Researcher: The target is a DUF465 domain-containing protein: MPASHDLYQDLNCSKEAVQQRRQQDPELDRLLDEYMDLDNQVLAAESISAGNVEDDDLRKLKEQRLSIKDKITRQLASNP

The starting antibody Fv is: VH: EVQLVQSGAEVKKPGESLKISCKGSGYTFSFEVIGWVRQMPGKGLEWMGMILVYFDFPYYSEKFKVQVTISADKSISTAYLQWSSLKASDTAMYYCARVEYYSKGKILYWGQGTLVTVSS VL: DIVMTQTPLSLSVTPGQPASISCRSSQSLLDNGHNNLLHWYLQKPGQSPQLLIYEASNRASGVPDRFSGSGSGTDFTLKISRVEAEDVGVYYCMQTLQGPWTFGQGTKVEIK

Computed backbone of the complex, before any changes:
Amino acid sequence: MPASHDLYQDLNCSKEAVQQRRQQDPELDRLLDEYMDLDNQVLAAESISAGNVEDDDLRKLKEQRLSIKDKITRQLASNP
Amino acid sequence: EVQLVQSGAEVKKPGESLKISCKGSGYTFSFEVIGWVRQMPGKGLEWMGMILVYFDFPYYSEKFKVQVTISADKSISTAYLQWSSLKASDTAMYYCARVEYYSKGKILYWGQGTLVTVSS
Amino acid sequence: DIVMTQTPLSLSVTPGQPASISCRSSQSLLDNGHNNLLHWYLQKPGQSPQLLIYEASNRASGVPDRFSGSGSGTDFTLKISRVEAEDVGVYYCMQTLQGPWTFGQGTKVEIK
Repeated sequence: MPASHDLYQDLNCSKEAVQQRRQQDPELDRLLDEYMDLDNQVLAAESISAGNVEDDDLRKLKEQRLSIKDKITRQLASNP
Repeated sequence: EVQLVQSGAEVKKPGESLKISCKGSGYTFSFEVIGWVRQMPGKGLEWMGMILVYFDFPYYSEKFKVQVTISADKSISTAYLQWSSLKASDTAMYYCARVEYYSKGKILYWGQGTLVTVSS
Repeated sequence: DIVMTQTPLSLSVTPGQPASISCRSSQSLLDNGHNNLLHWYLQKPGQSPQLLIYEASNRASGVPDRFSGSGSGTDFTLKISRVEAEDVGVYYCMQTLQGPWTFGQGTKVEIK
């Protein structure tokens, strides 16, 4: 499975465009911070060894990450 | 703004236990990866290990695995480094650090350090 | 373990002159052909380490543009185009490709 993980590719936006937007949109800034923190934990858990962390907890965390990404997508669309 | 504030300096004798702390101020401490770095007097930096706070899962460098315990209490946004029986060779500065694993392990945020002195 | 070797271990520089620090790793730090997982830190006297350069060449926020990083694979360089008094301290390279993560021995930079 590819190890590549790229939020900006999923959002179809450049990193620079998103960074400019978050400077002017505190809710987007907050959502991006939350996504990055949550993603940090998912990536760390996946990298250190299969089976070391509870599978159900990891699945729930991935579901939370997806939910936040959906909110980011909606926030970006609300003020193009 | 992210800050890591460590507990104060400690002067201990060999054989005593010790638990030092690293308190994070941030919105999502429970999702953080907190690392620990040792610096012996006059020496360089050594990576000791980290904790995946959400999973309460410590991951150690092999050298330190039996020497220390890494833990966290997410209800008070605090990570810990602990010895059950200190040795003189544990005399060092200890830094905590917030690991940005999404950014492949770069460390932007460091605690101020806790000096631990172990002498008779 | 990936061994990180810094040269020189000590460097004495006249203010305003350039400085260059080498970091060599025992194996390639290139992550799947994309990024070099090599970072540079400065520890000023009496302070915590601070990030200067991440992923070999990216300057961290707030770091002056006189600092630059280059290199790939096993050979990396940190350059200071014009050394200033506040640049004194110990510079460390660090790899995060493979556990255990490792630092170079440090390069002490001082003003003469």

Modeller: All structures here, and all verdicts on whether binding rises, falls or holds, are computed rather than measured.

Researcher: Numbering each chain sequentially, the first trial changes heavy phenylalanine 31 to aspartate and heavy tyrosine 101 to proline. What happens?

Modeller: Heavy Phe31 rests against target Asp37, Leu38 and Leu61, while heavy Tyr101 covers target Leu43, Ala44 and Ser47. Their backbones hydrogen-bond to target Gln41 and Asn40, respectively. The pair is predicted to weaken binding, and no reliable pose emerges. Aspartate may be repelled by target Asp37, and proline may distort the loop, but their effects can't be separated.

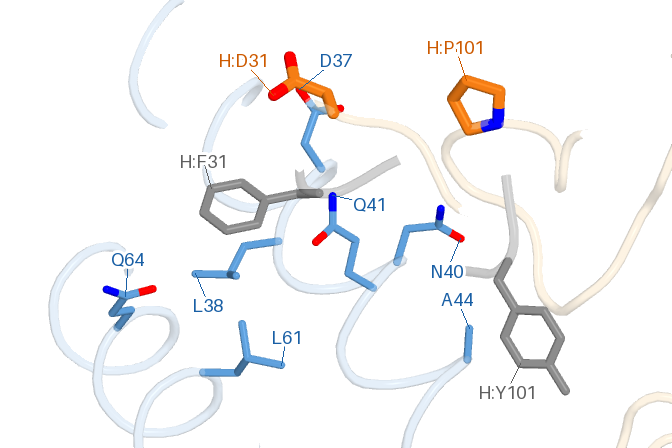
Heavy phenylalanine 31 to aspartate and tyrosine 101 to proline, with old side chains gray, new ones orange, and target residues including Asp37, Asn40 and Gln41 blue. These views use one predicted model apiece and draw its polar contacts as dashes; the text goes by what most predictions agree on, which may be fewer bonds.

Researcher: What about heavy threonine 28 to isoleucine?

Modeller: Heavy Thr28, in CDR-H1, touches target Asp37 and hydrogen-bonds to it. Predicted binding is about the same, so the start remains the running best. Isoleucine has no hydroxyl and only grazes Asp37, and heavy Phe31 loses contact with target Leu61. That hydrogen bond appears to contribute little.

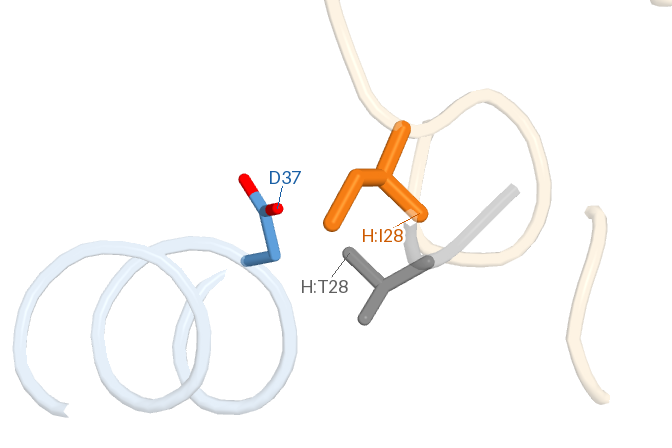
Heavy threonine 28 to isoleucine, beside target Asp37.

Researcher: And heavy leucine 52 to phenylalanine with heavy tyrosine 102 to lysine?

Modeller: Heavy Leu52, in CDR-H2, sits against target Gln41, Ala44, Ala45 and Ile48. Heavy Tyr102, in CDR-H3, touches target Met36 and bonds through its backbone to target Asn40. This variant comes out far behind in the prediction, without a trustworthy pose. A ring may crowd position 52, or lysine may poorly replace the aromatic surface at 102.

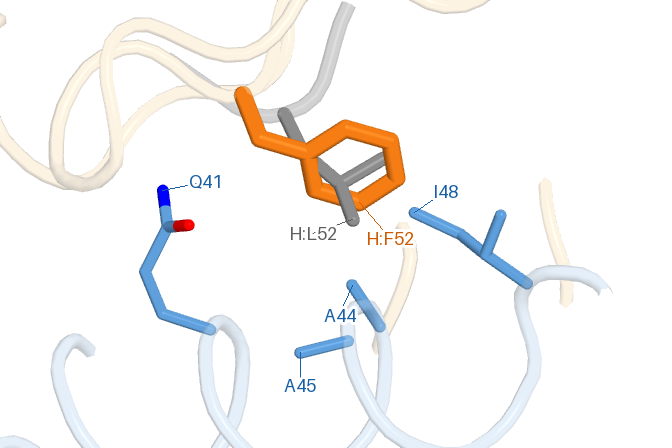
Heavy leucine 52 to phenylalanine, among target Gln41, Ala44, Ala45 and Ile48.

Researcher: How does heavy leucine 52 to tyrosine fare alone?

Modeller: It replaces the same leucine, lying over target Ala44 and Ala45, and is predicted to weaken binding greatly. The new contacts are uncertain. Those small alanines probably let the target helix approach closely, leaving room for leucine but too little for a rigid ring.

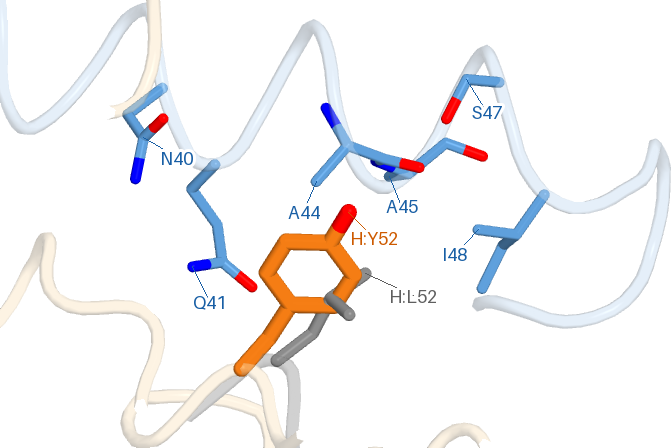
Heavy leucine 52 to tyrosine, overlaid on the earlier pose near target Gln41, Ala44, Ala45 and Ile48.

Researcher: What of heavy valine 33 to isoleucine plus heavy tyrosine 101 to phenylalanine?

Modeller: Heavy Val33 only brushes target Asn40, Gln41 and Ala44, beside the stretch that heavy Tyr101 covers. The prediction puts this pair behind the start, which stays the running best. With no dependable pose the cause is unclear, though isoleucine's extra carbon might crowd the helix.

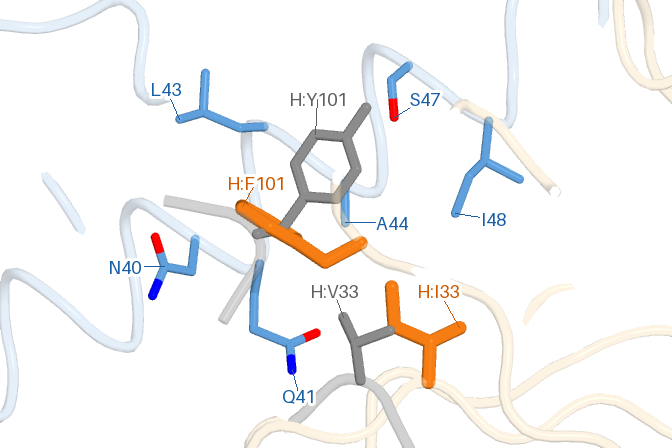
Heavy valine 33 to isoleucine and tyrosine 101 to phenylalanine, near target Asn40, Gln41, Leu43 and Ala44.

Researcher: Suppose heavy tyrosine 101 to phenylalanine comes with heavy glutamate 32 to threonine.

Modeller: Heavy Glu32 bonds to target Gln41 through its backbone, and heavy Tyr101 meets target Asn40, Leu43, Ala44 and Ser47. Together the mutations are predicted to strengthen binding, and both enter the running best. The backbone bonds survive, and heavy Phe101 still covers Leu43 and Ala44. Heavy Tyr54 gains a hydrogen bond to target Gln64, while heavy Tyr102 now reaches target Asp39 and Leu43. Removing a long, negative side chain near an acidic helix may help, although neither mutation is isolated. Phenylalanine's acceptance here also casts suspicion on heavy Ile33 in the previous trial.

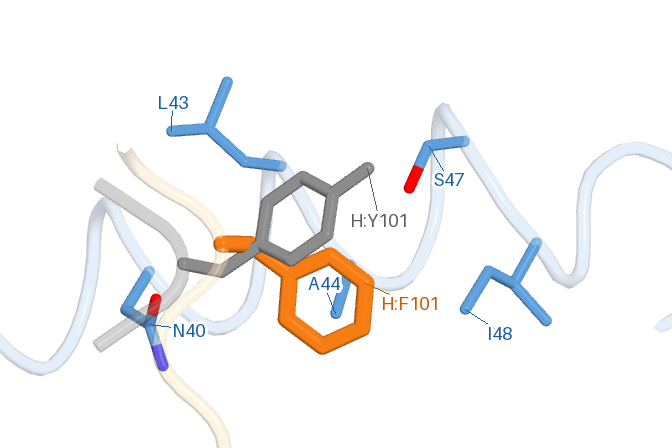
Heavy tyrosine 101 to phenylalanine, with target Asn40, Leu43, Ala44 and Ser47.

Researcher: From there, what do heavy phenylalanine 101 to arginine and heavy tyrosine 102 to isoleucine do?

Modeller: Heavy Phe101 lies on target Leu43 and Ala44. Heavy Tyr102 contacts target Met36, Asp39 and Leu43, and hydrogen-bonds to the Met36 backbone. The variant comes out behind in the prediction and is dropped. Arginine forms a salt bridge with target Asp39 and isoleucine meets target Ala44, but the hydrogen bonds from heavy Phe31 to target Gln41 and from heavy Tyr54 to target Gln64 disappear. The new charge pair apparently cannot repay the lost rings and the shifted interface.

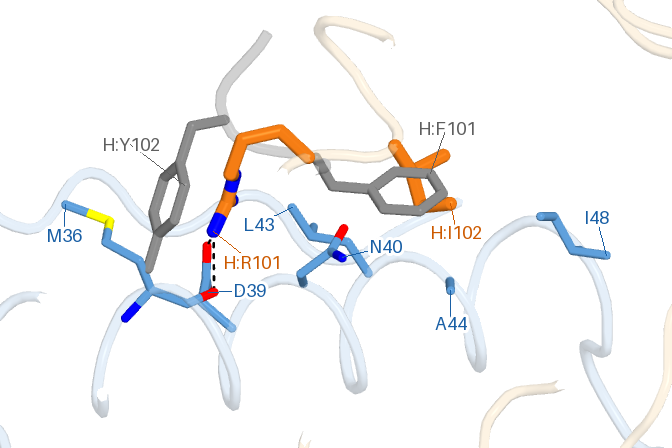
Heavy phenylalanine 101 to arginine and tyrosine 102 to isoleucine, with the old binder overlaid on the new pose near target Met36, Asp39, Leu43 and Ala44.

Researcher: And heavy threonine 32 to alanine?

Modeller: Heavy Thr32 holds target Gln41 by a backbone hydrogen bond. Alanine comes out ahead in the prediction and joins the running best. That bond persists, though heavy Tyr54 loses its bond to target Gln64 and heavy Arg98 its salt bridge to target Asp37. The contacts don't explain the gain; perhaps a smaller side chain lets the loop settle more easily.

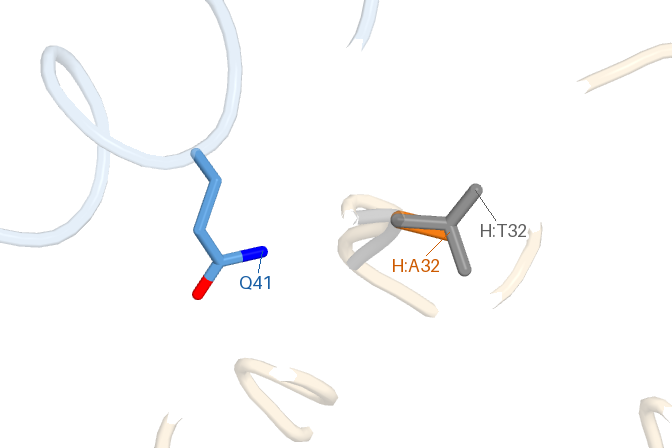
Heavy threonine 32 to alanine, beside target Gln41.

Researcher: What follows from heavy leucine 52 to valine with heavy tyrosine 54 to methionine?

Modeller: Heavy Leu52 spans the target helix from Gln41 to Ile48, and heavy Tyr54 leans on target Gln41 and Leu61. Binding is predicted to weaken sharply, and the complex has no convincing arrangement. Valine may be too short to fill leucine's space, while flexible methionine lacks tyrosine's flat face. Either could be responsible.

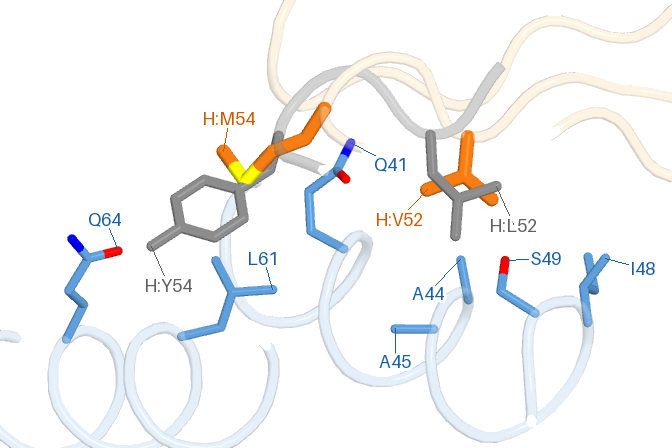
Heavy leucine 52 to valine and tyrosine 54 to methionine, near target Gln41, Ala45, Ile48 and Leu61.

Researcher: How about heavy valine 33 to lysine and heavy tyrosine 102 to lysine?

Modeller: Heavy Val33 skims target Asn40, Gln41 and Ala44, while heavy Tyr102 lies across target Met36, Asp39, Asn40 and Leu43. In the prediction the pair falls far behind the running best, with no reliable placement. Positive charge might seem to suit this acidic target, but burying lysine without a well-placed partner is costly, which may be the trouble here.

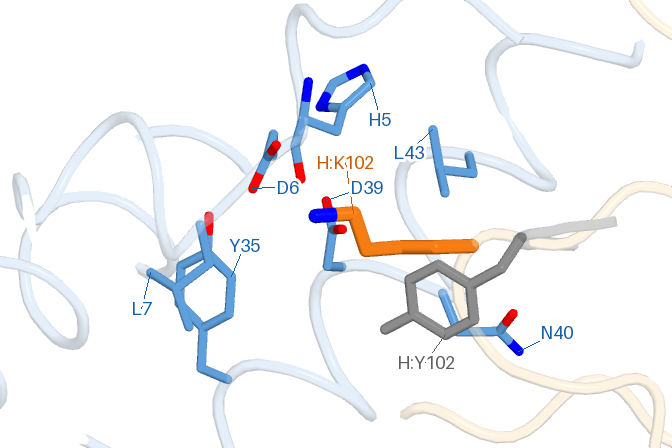
Heavy tyrosine 102 to lysine, overlaid on the earlier pose with target residues including Tyr35, Asp39, Asn40 and Leu43.

Researcher: What does heavy glutamate 100 to aspartate do?

Modeller: Heavy Glu100, in CDR-H3, makes only glancing contact with target Asn40. The mutation is predicted to strengthen binding and is carried forward. Aspartate touches Asn40 just as lightly, so the contacts offer no explanation. Keeping the charge on a shorter side chain might suit the loop's shape.

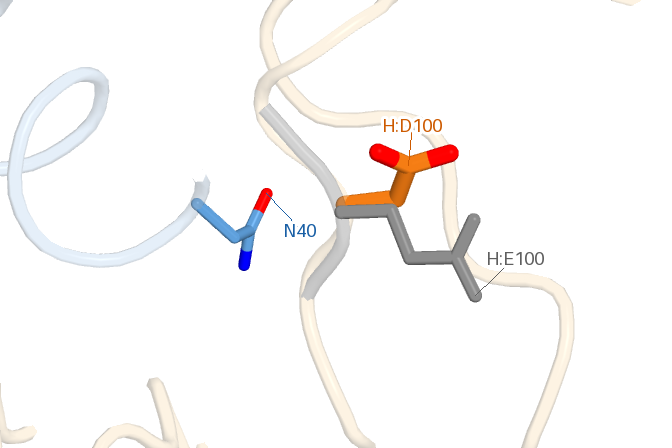
Heavy glutamate 100 to aspartate, beside target Asn40.

Researcher: And heavy phenylalanine 57 to valine?

Modeller: Heavy Phe57 meets a target loop at Ile48, Asn52 and Val53. The prediction is roughly level, so the running best keeps phenylalanine. Valine still reaches Asn52 and Val53, and heavy Met50 takes up contact with target Ile48, which may compensate for the missing ring.

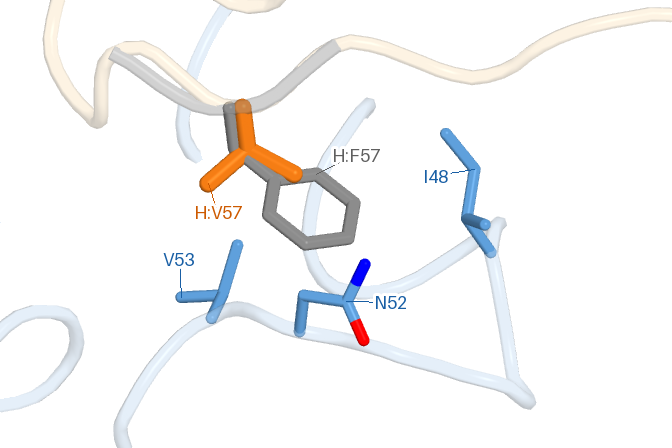
Heavy phenylalanine 57 to valine, with target Ile48, Asn52 and Val53.

Researcher: What about heavy valine 33 to aspartate together with heavy phenylalanine 55 to histidine?

Modeller: Heavy Val33 sits just against the helix around target Gln41. Heavy Phe55 nestles among target Gln41, Ala45, Val53, Asp57, Leu58 and Leu61. A large weakening of binding is predicted, and no credible pose results. Histidine is probably too polar for that largely hydrophobic patch, and aspartate may bury a charge, but the trial cannot divide the blame.

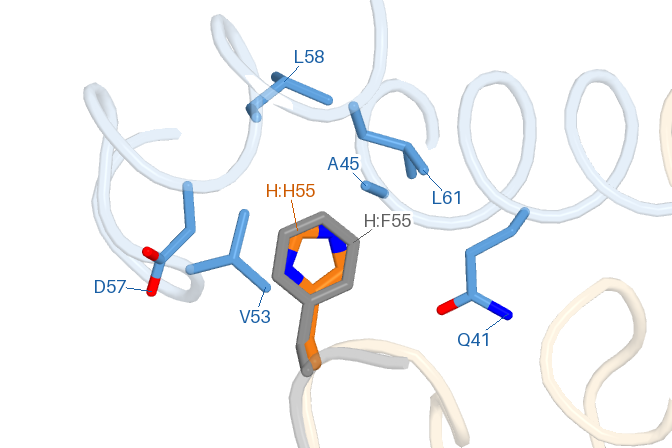
Heavy phenylalanine 55 to histidine, overlaid on the earlier pose among target Ala45, Val53, Leu58 and Leu61.

Researcher: How does heavy alanine 32 to tyrosine compare?

Modeller: Heavy Ala32 engages target Gln41 through its backbone. Tyrosine comes out far behind in the prediction, leaving its contacts uncertain. Since alanine is also favored over threonine, limited room seems the likeliest explanation.

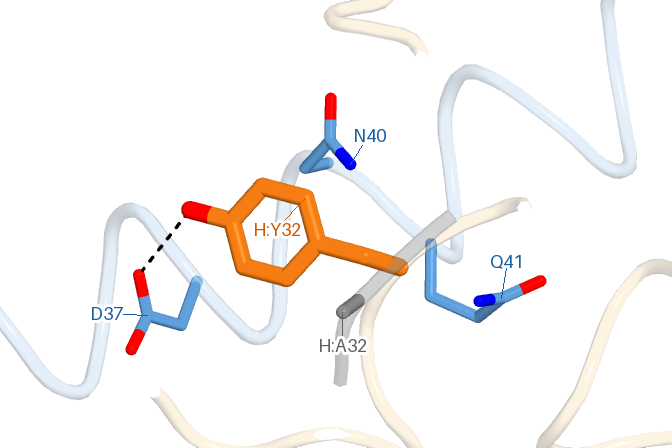
Heavy alanine 32 to tyrosine, near target Asp37, Asn40 and Gln41.

Researcher: And heavy phenylalanine 101 to arginine by itself?

Modeller: In the running best, heavy Phe101 covers target Leu43, Ala44 and Ser47, with its backbone bonded to target Asn40. Arginine is predicted to weaken binding severely. No pose is secure enough to show whether the earlier salt bridge returns. Both variants carrying this arginine lose ground, suggesting that the patch prefers an uncharged ring.

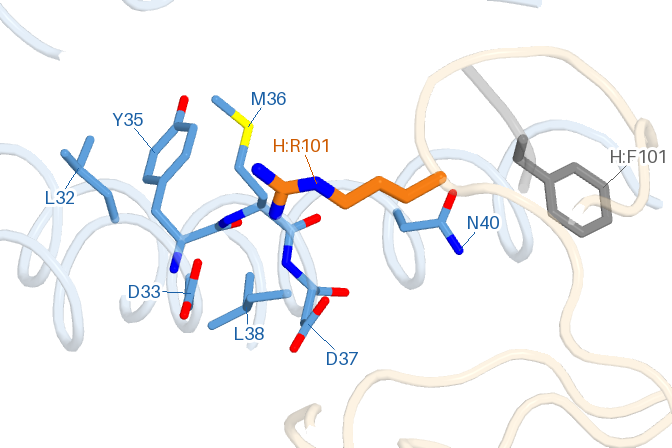
Heavy phenylalanine 101 to arginine, overlaid on the earlier pose with target residues including Asp33, Met36, Asp37 and Asn40.

Researcher: What happens with heavy threonine 28 to valine?

Modeller: Heavy Thr28 now touches target Asp37 and hydrogen-bonds to it through both side chain and backbone. Predicted binding is essentially unchanged, and threonine stays. Similarly shaped valine keeps the packing and the backbone bond, again suggesting that the hydroxyl is dispensable.

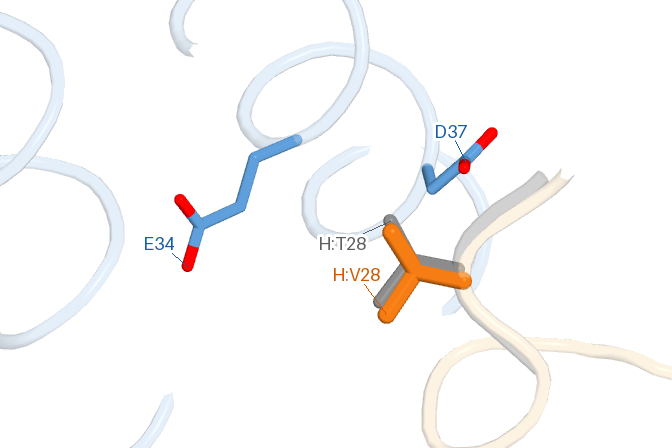
Heavy threonine 28 to valine, near target Glu34 and Asp37.

Researcher: Which design is best overall?

Modeller: The one combining heavy glutamate 32 to alanine, glutamate 100 to aspartate and tyrosine 101 to phenylalanine, with the light chain unchanged. It comes out far ahead of the start in the prediction, with moderate confidence in its modelled interface.

Its sequence is: VH: EVQLVQSGAEVKKPGESLKISCKGSGYTFSFAVIGWVRQMPGKGLEWMGMILVYFDFPYYSEKFKVQVTISADKSISTAYLQWSSLKASDTAMYYCARVDFYSKGKILYWGQGTLVTVSS VL: DIVMTQTPLSLSVTPGQPASISCRSSQSLLDNGHNNLLHWYLQKPGQSPQLLIYEASNRASGVPDRFSGSGSGTDFTLKISRVEAEDVGVYYCMQTLQGPWTFGQGTKVEIK

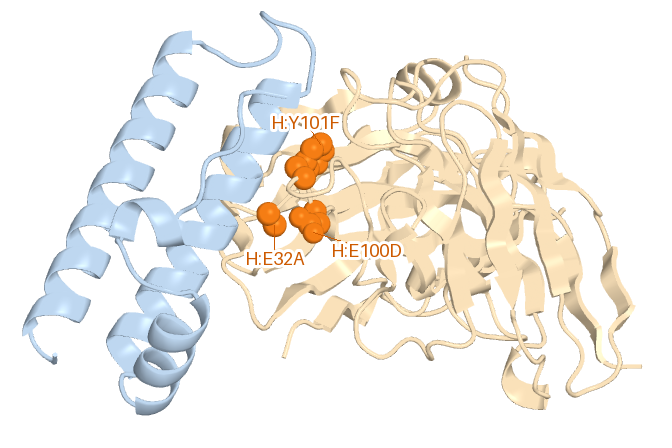
The whole final complex, with the target pale blue, the binder pale orange and side chains that differ from the start as orange spheres.

Researcher: What does this target want from a binder?

Modeller: The predictions favor hydrophobic and aromatic packing by the heavy chain. In CDR-H2, that means heavy Leu52 over target Ala44 and Ala45, with heavy Tyr54 and Phe55 reaching toward target Leu61. They also favor keeping rings at heavy 31, by target Leu38, and at heavy 101 and 102, around target Leu43. The evidence for heavy 31, 54, 55 and 102 comes only from paired mutations.

Backbone hydrogen bonds link heavy 31 and 32 to target Gln41, and heavy 99 and 101 to target Asn40. Around them, compact side chains are favored: alanine at heavy 32, aspartate at heavy 100 and probably valine at heavy 33. Heavy 28 and 57 are more forgiving, each accepting valine. The predictions argue against large rings at heavy 32 or 52, and against trading hydrophobic contacts for charges, even when the target's acidic residues seem to invite a salt bridge.